The target is a DUF3775 domain-containing protein from Paracoccaceae.

Target sequence: MPEIHPDIVAQVILLAREAEDSGSSTARAELSAFIAGLTEDDALALVAIAWIGRESFAPEEWDEALSTARDEARSPTESYLAGLPQLAGYLEDGLEALGISAGEAEEDLM

Starting nanobody, numbered sequentially along the chain: QVQLVESGGGLVQVGGSLRLSCVVSGSEGPLKLIGWYRQAPGKRREMVADINSNGYTIYAGSVKGRFTISRDNAKKTSYLQMNNVKPEDTGVYYCRLDQDGDYWGQGTQVTVSS

Folding the sequences together gives this model.
Amino acid sequence: MPEIHPDIVAQVILLAREAEDSGSSTARAELSAFIAGLTEDDALALVAIAWIGRESFAPEEWDEALSTARDEARSPTESYLAGLPQLAGYLEDGLEALGISAGEAEEDLM
Amino acid sequence: QVQLVESGGGLVQVGGSLRLSCVVSGSEGPLKLIGWYRQAPGKRREMVADINSNGYTIYAGSVKGRFTISRDNAKKTSYLQMNNVKPEDTGVYYCRLDQDGDYWGQGTQVTVSS
Repeated sequence: MPEIHPDIVAQVILLAREAEDSGSSTARAELSAFIAGLTEDDALALVAIAWIGRESFAPEEWDEALSTARDEARSPTESYLAGLPQLAGYLEDGLEALGISAGEAEEDLM
Repeated sequence: QVQLVESGGGLVQVGGSLRLSCVVSGSEGPLKLIGWYRQAPGKRREMVADINSNGYTIYAGSVKGRFTISRDNAKKTSYLQMNNVKPEDTGVYYCRLDQDGDYWGQGTQVTVSS
């Protein structure tokens, strides 16, 4: 199960949705900067959640997804995540698959 | 319509090399996220590699150091270079495009023989 706080994931979802909706380089830079300010463990958890939402891993494969993300620390995680075309949707679907309420977290932040 | 067509599969000896190609047609704008997945008989489809629009890559641990994903944006094509192949690399290899939605190719068979 992910140890990242749901509020952090919800904030990334909001930033990602703004970047996706606007197509703005400024919004994408804000998303990237927010992720870059997270701990390494939180940033890797975001990657694993997104992969589960993409169905690259099943929710029961959480440990495998996290291990794969950690092994690929060659590229900055924020650059990878900011380049995902459907990051907001991936994270929402990943949270749902893991049994975490994405909608309530987003509403609390808005 | 967006279509993905994989090619380059076939029979390869243990320790050998093979290059897979995925040609994307019908998409609008530059390709965003391209991935390769594989499925062995009786197993779940698993991620092999991803490459995003900026060229950042991620590999499954089982193929890291042996496989290389690349892309040619002008040809809307991704390549998977498979080196030092092992019997566990046998399976159907699928190309995936994440763009406005998720698109998959039909798959190409790779069989590693001793």

All structures and binding effects described here are computational predictions, not measurements.

The first variant carries Y56L in the binder's CDR2, and its predicted effect on binding is positive. The tyrosine only grazes target P76, whereas leucine rests against target Y80, and binder R44 gains contact with target A58. The smaller aliphatic side chain probably fits this surface more easily. This variant becomes the current lead.

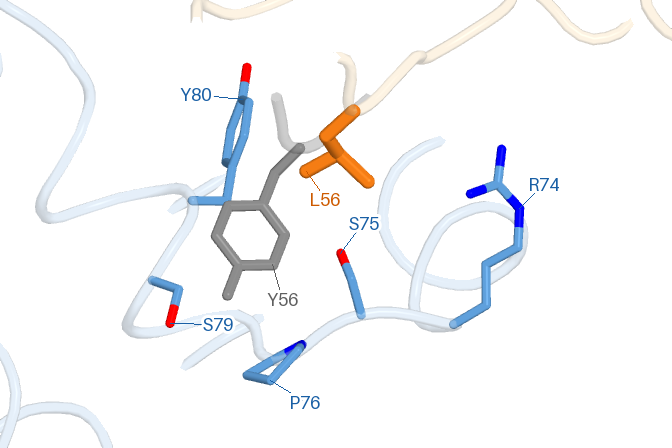
Y56L near target S75, P76 and Y80, with the old side chain in gray, the new one in orange and target residues in blue. In every panel, a dashed line is a polar contact in that particular model; some don't hold up in repeat predictions, and the text doesn't count them.

D98G, in CDR3, is predicted to be a large loss for binding. The aspartate forms a salt bridge with target R54, hydrogen-bonds to target Y90 and lies against target P85. With glycine, no reliable binding pose emerges. Removing the side chain takes away these contacts and may also loosen the loop, so the lead keeps D98.

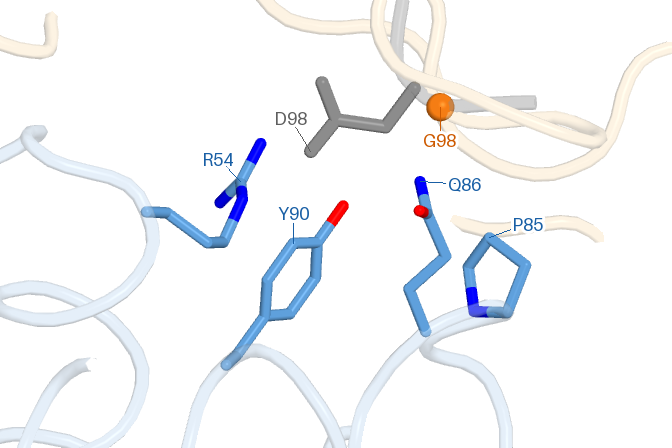
D98G with target R54, P85, Q86 and Y90.

Together, K32D in CDR1 and G101E in CDR3 have a favorable effect on predicted binding. Binder residue 32 touches target P85 as either lysine or aspartate, and residue 101 remains at the fringe of target Q86. Binder Q99 gains a backbone hydrogen bond to that glutamine, which may help, but neither substitution can be credited alone. Both enter the current lead.

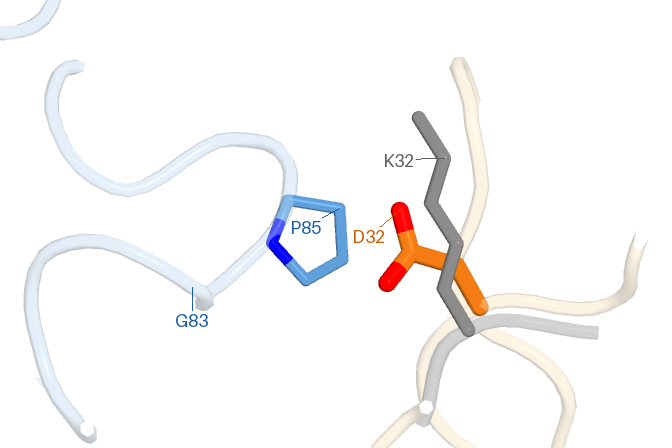
K32D beside target G83 and P85.

For L33W, in CDR1, predicted binding is much lower. Leucine sits against target R54 and P85, while tryptophan makes no lasting contact and the nanobody adopts a different pose. The indole is probably too bulky for the space available. L33 stays.

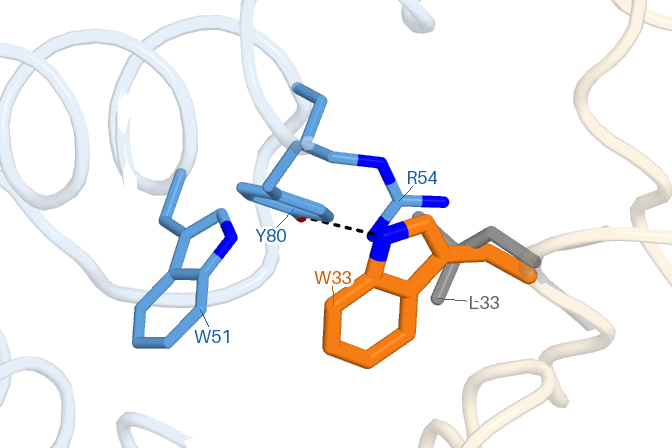
L33W with target W51, R54 and Y80, the old binder overlaid on the new pose.

The predicted effect of L56I is about neutral. The CDR2 side chain trades its contact with target Y80 for one with target S75. This suggests that either aliphatic isomer suits the site and that touching Y80 from here is optional. The lead retains leucine.

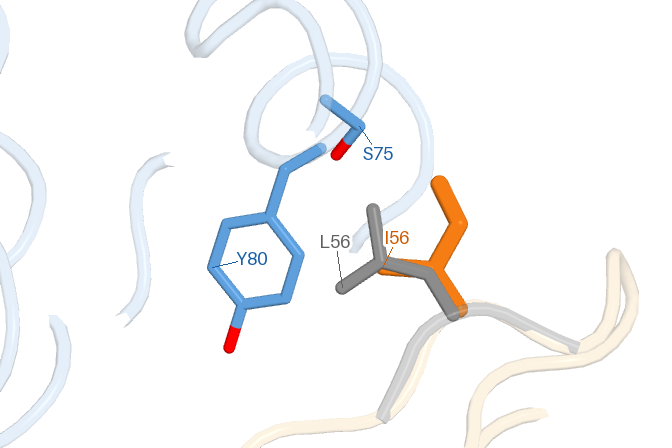
L56I with target S75 and Y80.

D50I, in CDR2, comes out as a major loss for predicted binding. The aspartate forms a salt bridge with target R54, and the isoleucine variant has no dependable pose. A hydrocarbon side chain cannot pair with arginine's positive charge, which likely accounts for the loss. The substitution is dropped.

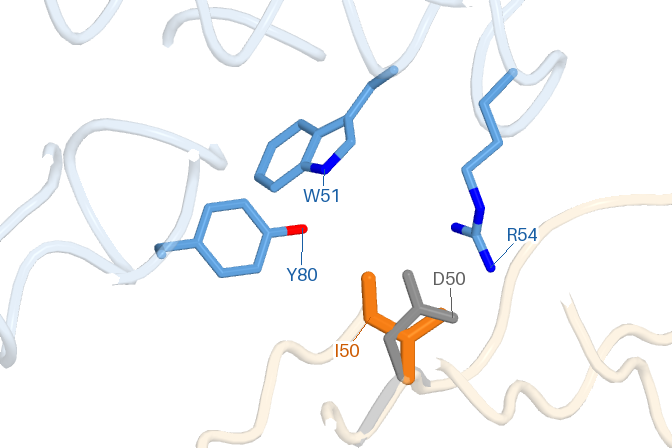
D50I with target W51, R54 and Y80, the variant overlaid on the earlier design's pose.

The combination of D50E in CDR2 and R96M in CDR3 is detrimental to predicted binding. Binder E50 keeps the salt bridge to target R54 and adds a hydrogen bond and packing with target Y80. Binder R96 lies along target R54 and hydrogen-bonds to its backbone, despite their like charges, whereas methionine holds no consistent contact.

Elsewhere, binder D98 exchanges its salt bridge with R54 for contacts with target P85, Q86 and Y90, while binder L33 and L56 lose target P85 and Y80, respectively. This variant alone cannot apportion the loss between the substitutions, and the lead is unchanged.

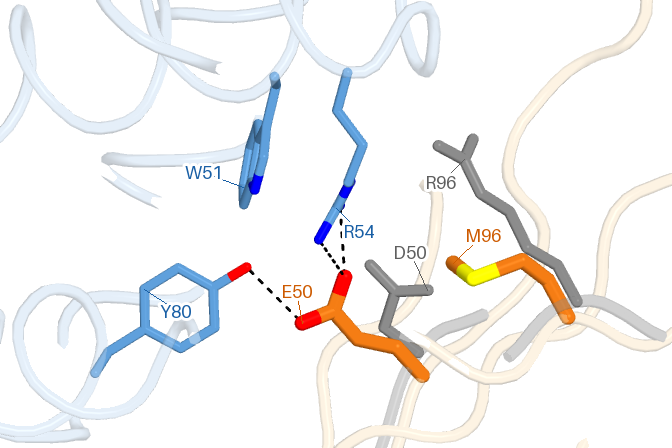
D50E and R96M with target W51, R54 and Y80.

With I58F, in CDR2, predicted binding falls sharply. Isoleucine nestles against target W51 and E72. Phenylalanine keeps both and also reaches target A69 and Y80, while binder L33, M47 and D50 pick up contacts too. These additions do not explain the decline, though the ring may fit poorly among the target's helical residues. I58 is kept.

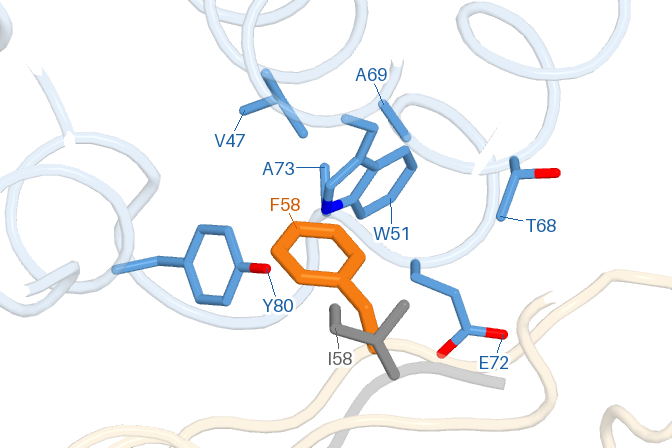
I58F among target W51, A69, E72 and Y80.

Pairing L56T in CDR2 with D100Q in CDR3 has a strongly negative predicted effect. Threonine gives up leucine's contact with target Y80 and only brushes target S75. Binder residue 100 is marginal to target Q86 before and after. Reduced hydrophobic contact at 56 or the missing charge at 100 could be responsible, and neither substitution is adopted.

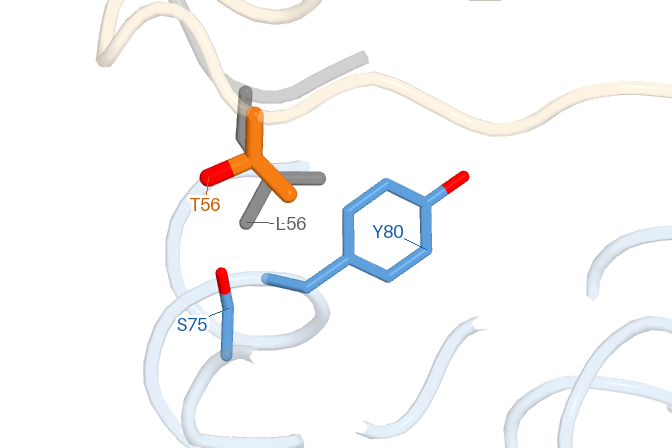
L56T with target S75 and Y80.

D102E, in CDR3, is computed to be a large loss for binding. Aspartate hydrogen-bonds to target Q86, but glutamate scarcely reaches that residue. The charge is the same, so the extra methylene probably puts the carboxylate out of position. The lead keeps D102.

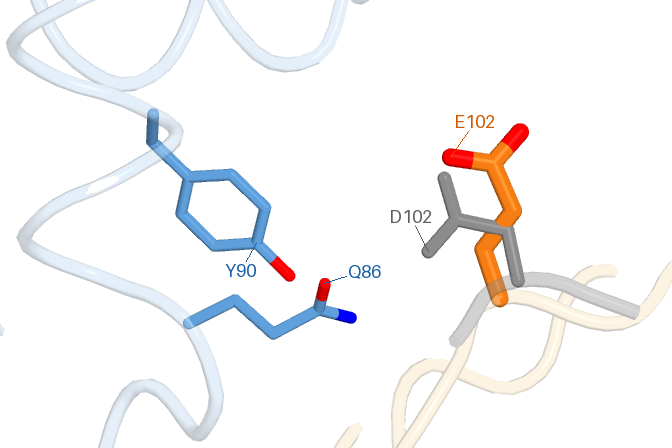
D102E with target Q86 and Y90.

The joint effect of I58M in CDR2 and D98W in CDR3 on predicted binding is highly unfavorable. In the lead, I58 contacts target W51 and E72, and D98 bonds to target R54 and Y90. The variant yields no credible pose. Both positions have already proved sensitive, so either the flexible methionine or the bulky tryptophan could be the cause. Both are discarded.

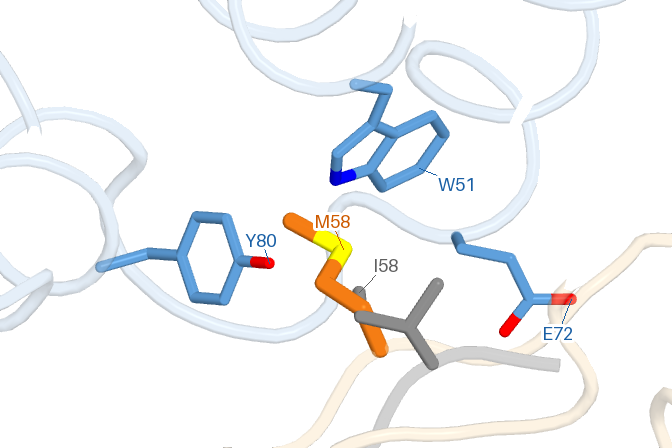
I58M with target W51, E72 and Y80.

For Y59W, in CDR2, binding is predicted to be far lower. The backbone hydrogen bond between binder residue 59 and target E72 disappears, leaving tryptophan just skimming target T68 and E72. Binder M47 also loses target F57, although binder D50 gains a hydrogen bond to target Y80. The larger ring may displace the backbone from its bonding position. Y59 remains.

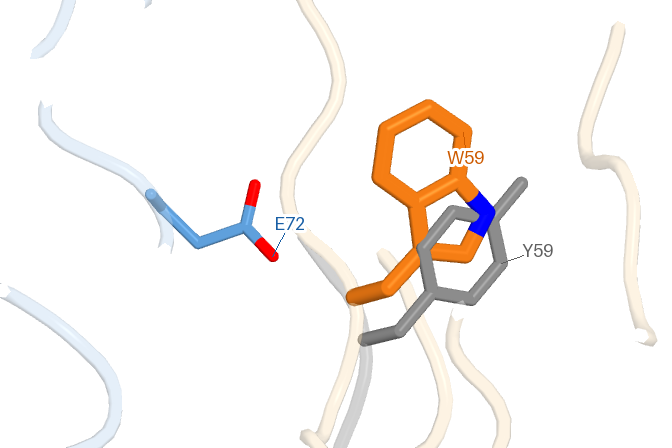
Y59W beside target E72.

T57S in CDR2 and E101L in CDR3 together have a markedly negative predicted effect. Before and after, these residues have only glancing contact with target E72 and Q86, respectively. Binder M47 loses target F57, while binder L33, D50 and L56 gain contacts with target L84, Y80 and S79, in that order. The contacts offer no clear explanation, and the current lead stands.

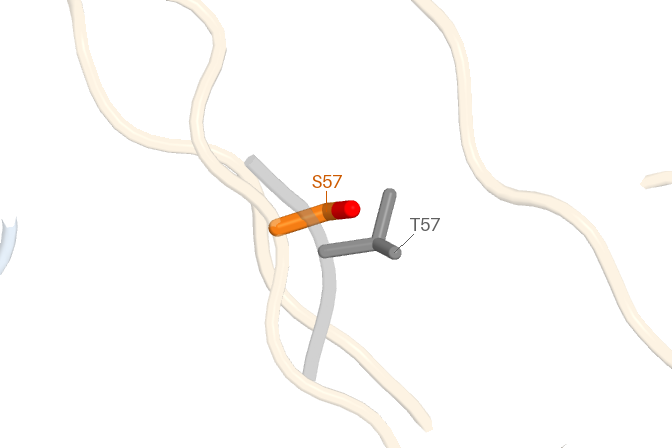
T57S, with no target residue close enough to be drawn.

D50E on its own is a predicted gain for binding. The longer side chain preserves the salt bridge with target R54 and adds a hydrogen bond to target Y80, plausibly because it can span both. Binder D98 again leaves R54 for target P85, Q86 and Y90. Binder Y37 loses its hydrogen bond to R54, and binder L56 its contact with Y80.

This variant becomes the current lead. It also points to R96M as the harmful half of the earlier pair, probably through loss of the hydrogen bond and packing with target R54.

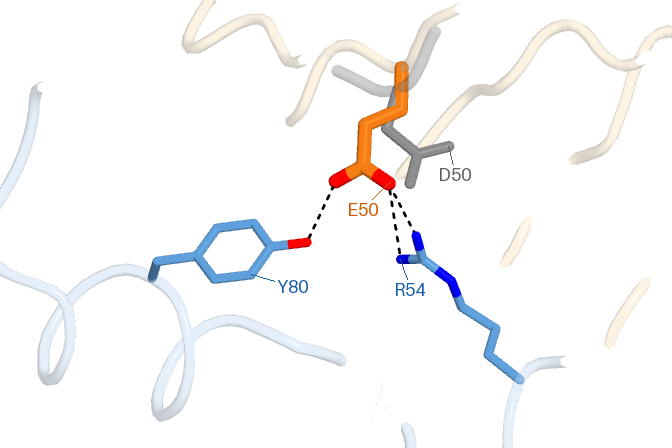
D50E with target R54 and Y80.

The combined effect of Y59H in CDR2 and D98N in CDR3 on predicted binding is roughly neutral. Histidine preserves the backbone hydrogen bond to target E72. Asparagine keeps the hydrogen bond to target Y90 but sheds aspartate's other contacts. New contacts may compensate: binder I58 meets target Y80, binder Q99 makes a backbone hydrogen bond to target Q86, and binder D102 leans on target Y90. A charge at 98 appears dispensable in this setting, but the lead stays as it is.

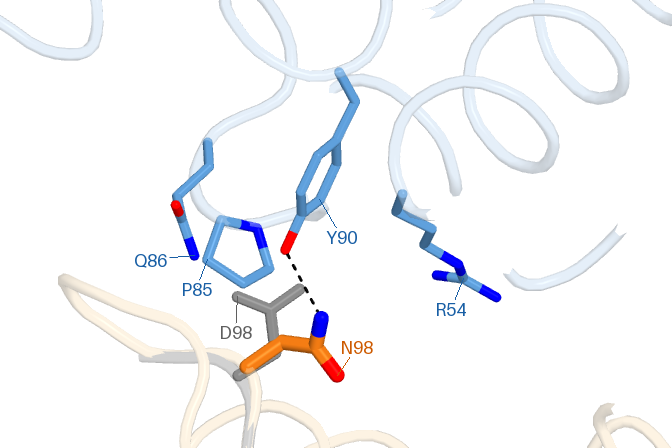
D98N with target R54, P85, Q86 and Y90.

For I58L, predicted binding is much lower. Leucine still touches target W51 and E72 and adds Y80, but binder Y59 loses its backbone hydrogen bond to E72, and binder M47 loses target S56 and F57. Since phenylalanine also fares badly, isoleucine's compact, beta-branched shape seems to matter more than hydrophobicity alone. The substitution is not retained.

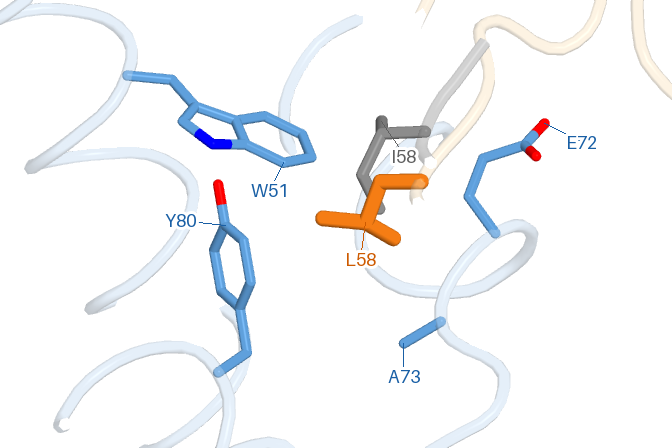
I58L with target W51, E72, A73 and Y80.

The best design overall carries K32D, D50E, Y56L and G101E. It is predicted to bind far better than the starting nanobody, and its interface is modelled with confidence.

Final sequence: QVQLVESGGGLVQVGGSLRLSCVVSGSEGPLDLIGWYRQAPGKRREMVAEINSNGLTIYAGSVKGRFTISRDNAKKTSYLQMNNVKPEDTGVYYCRLDQDEDYWGQGTQVTVSS

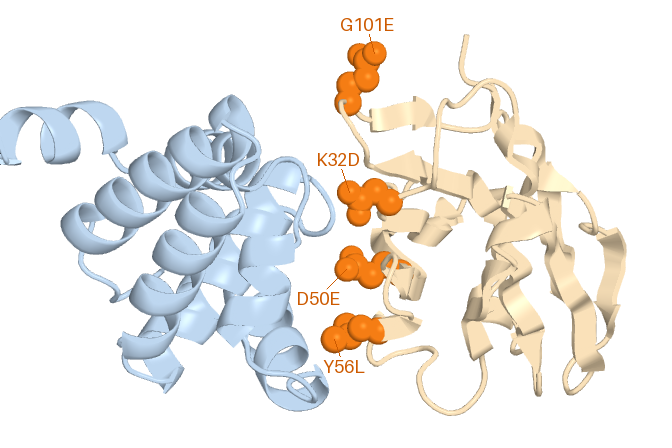
The final complex, with the target in pale blue, the binder in pale orange and side chains that differ from the start as orange spheres.

The predictions favor an acidic residue at binder position 50 facing target R54, preferably a glutamate that also reaches target Y80. They favor keeping binder R96 alongside R54 despite the like charges. Against target P85, Q86 and Y90, they prefer short hydrogen-bonding side chains: aspartate at 102 and at 98, where asparagine is tolerated in combination with H59.

At target W51 and E72, the preferred arrangement is binder I58 with a residue at 59 that preserves the backbone hydrogen bond, as tyrosine does. Leucine or isoleucine suits binder position 56, and D32 and E101 are favored as a pair. The binder's framework also contributes in the final model, with Y37 and M47 at target S56 and salt bridges from R44 to target E61 and from K64 to target E72.

The predictions argue against tryptophan at binder positions 33 or 59, isoleucine at 50, methionine at 96, glycine at 98, and even conservative changes at 58 or 102. Additional contacts alone are a poor guide to predicted binding on this target.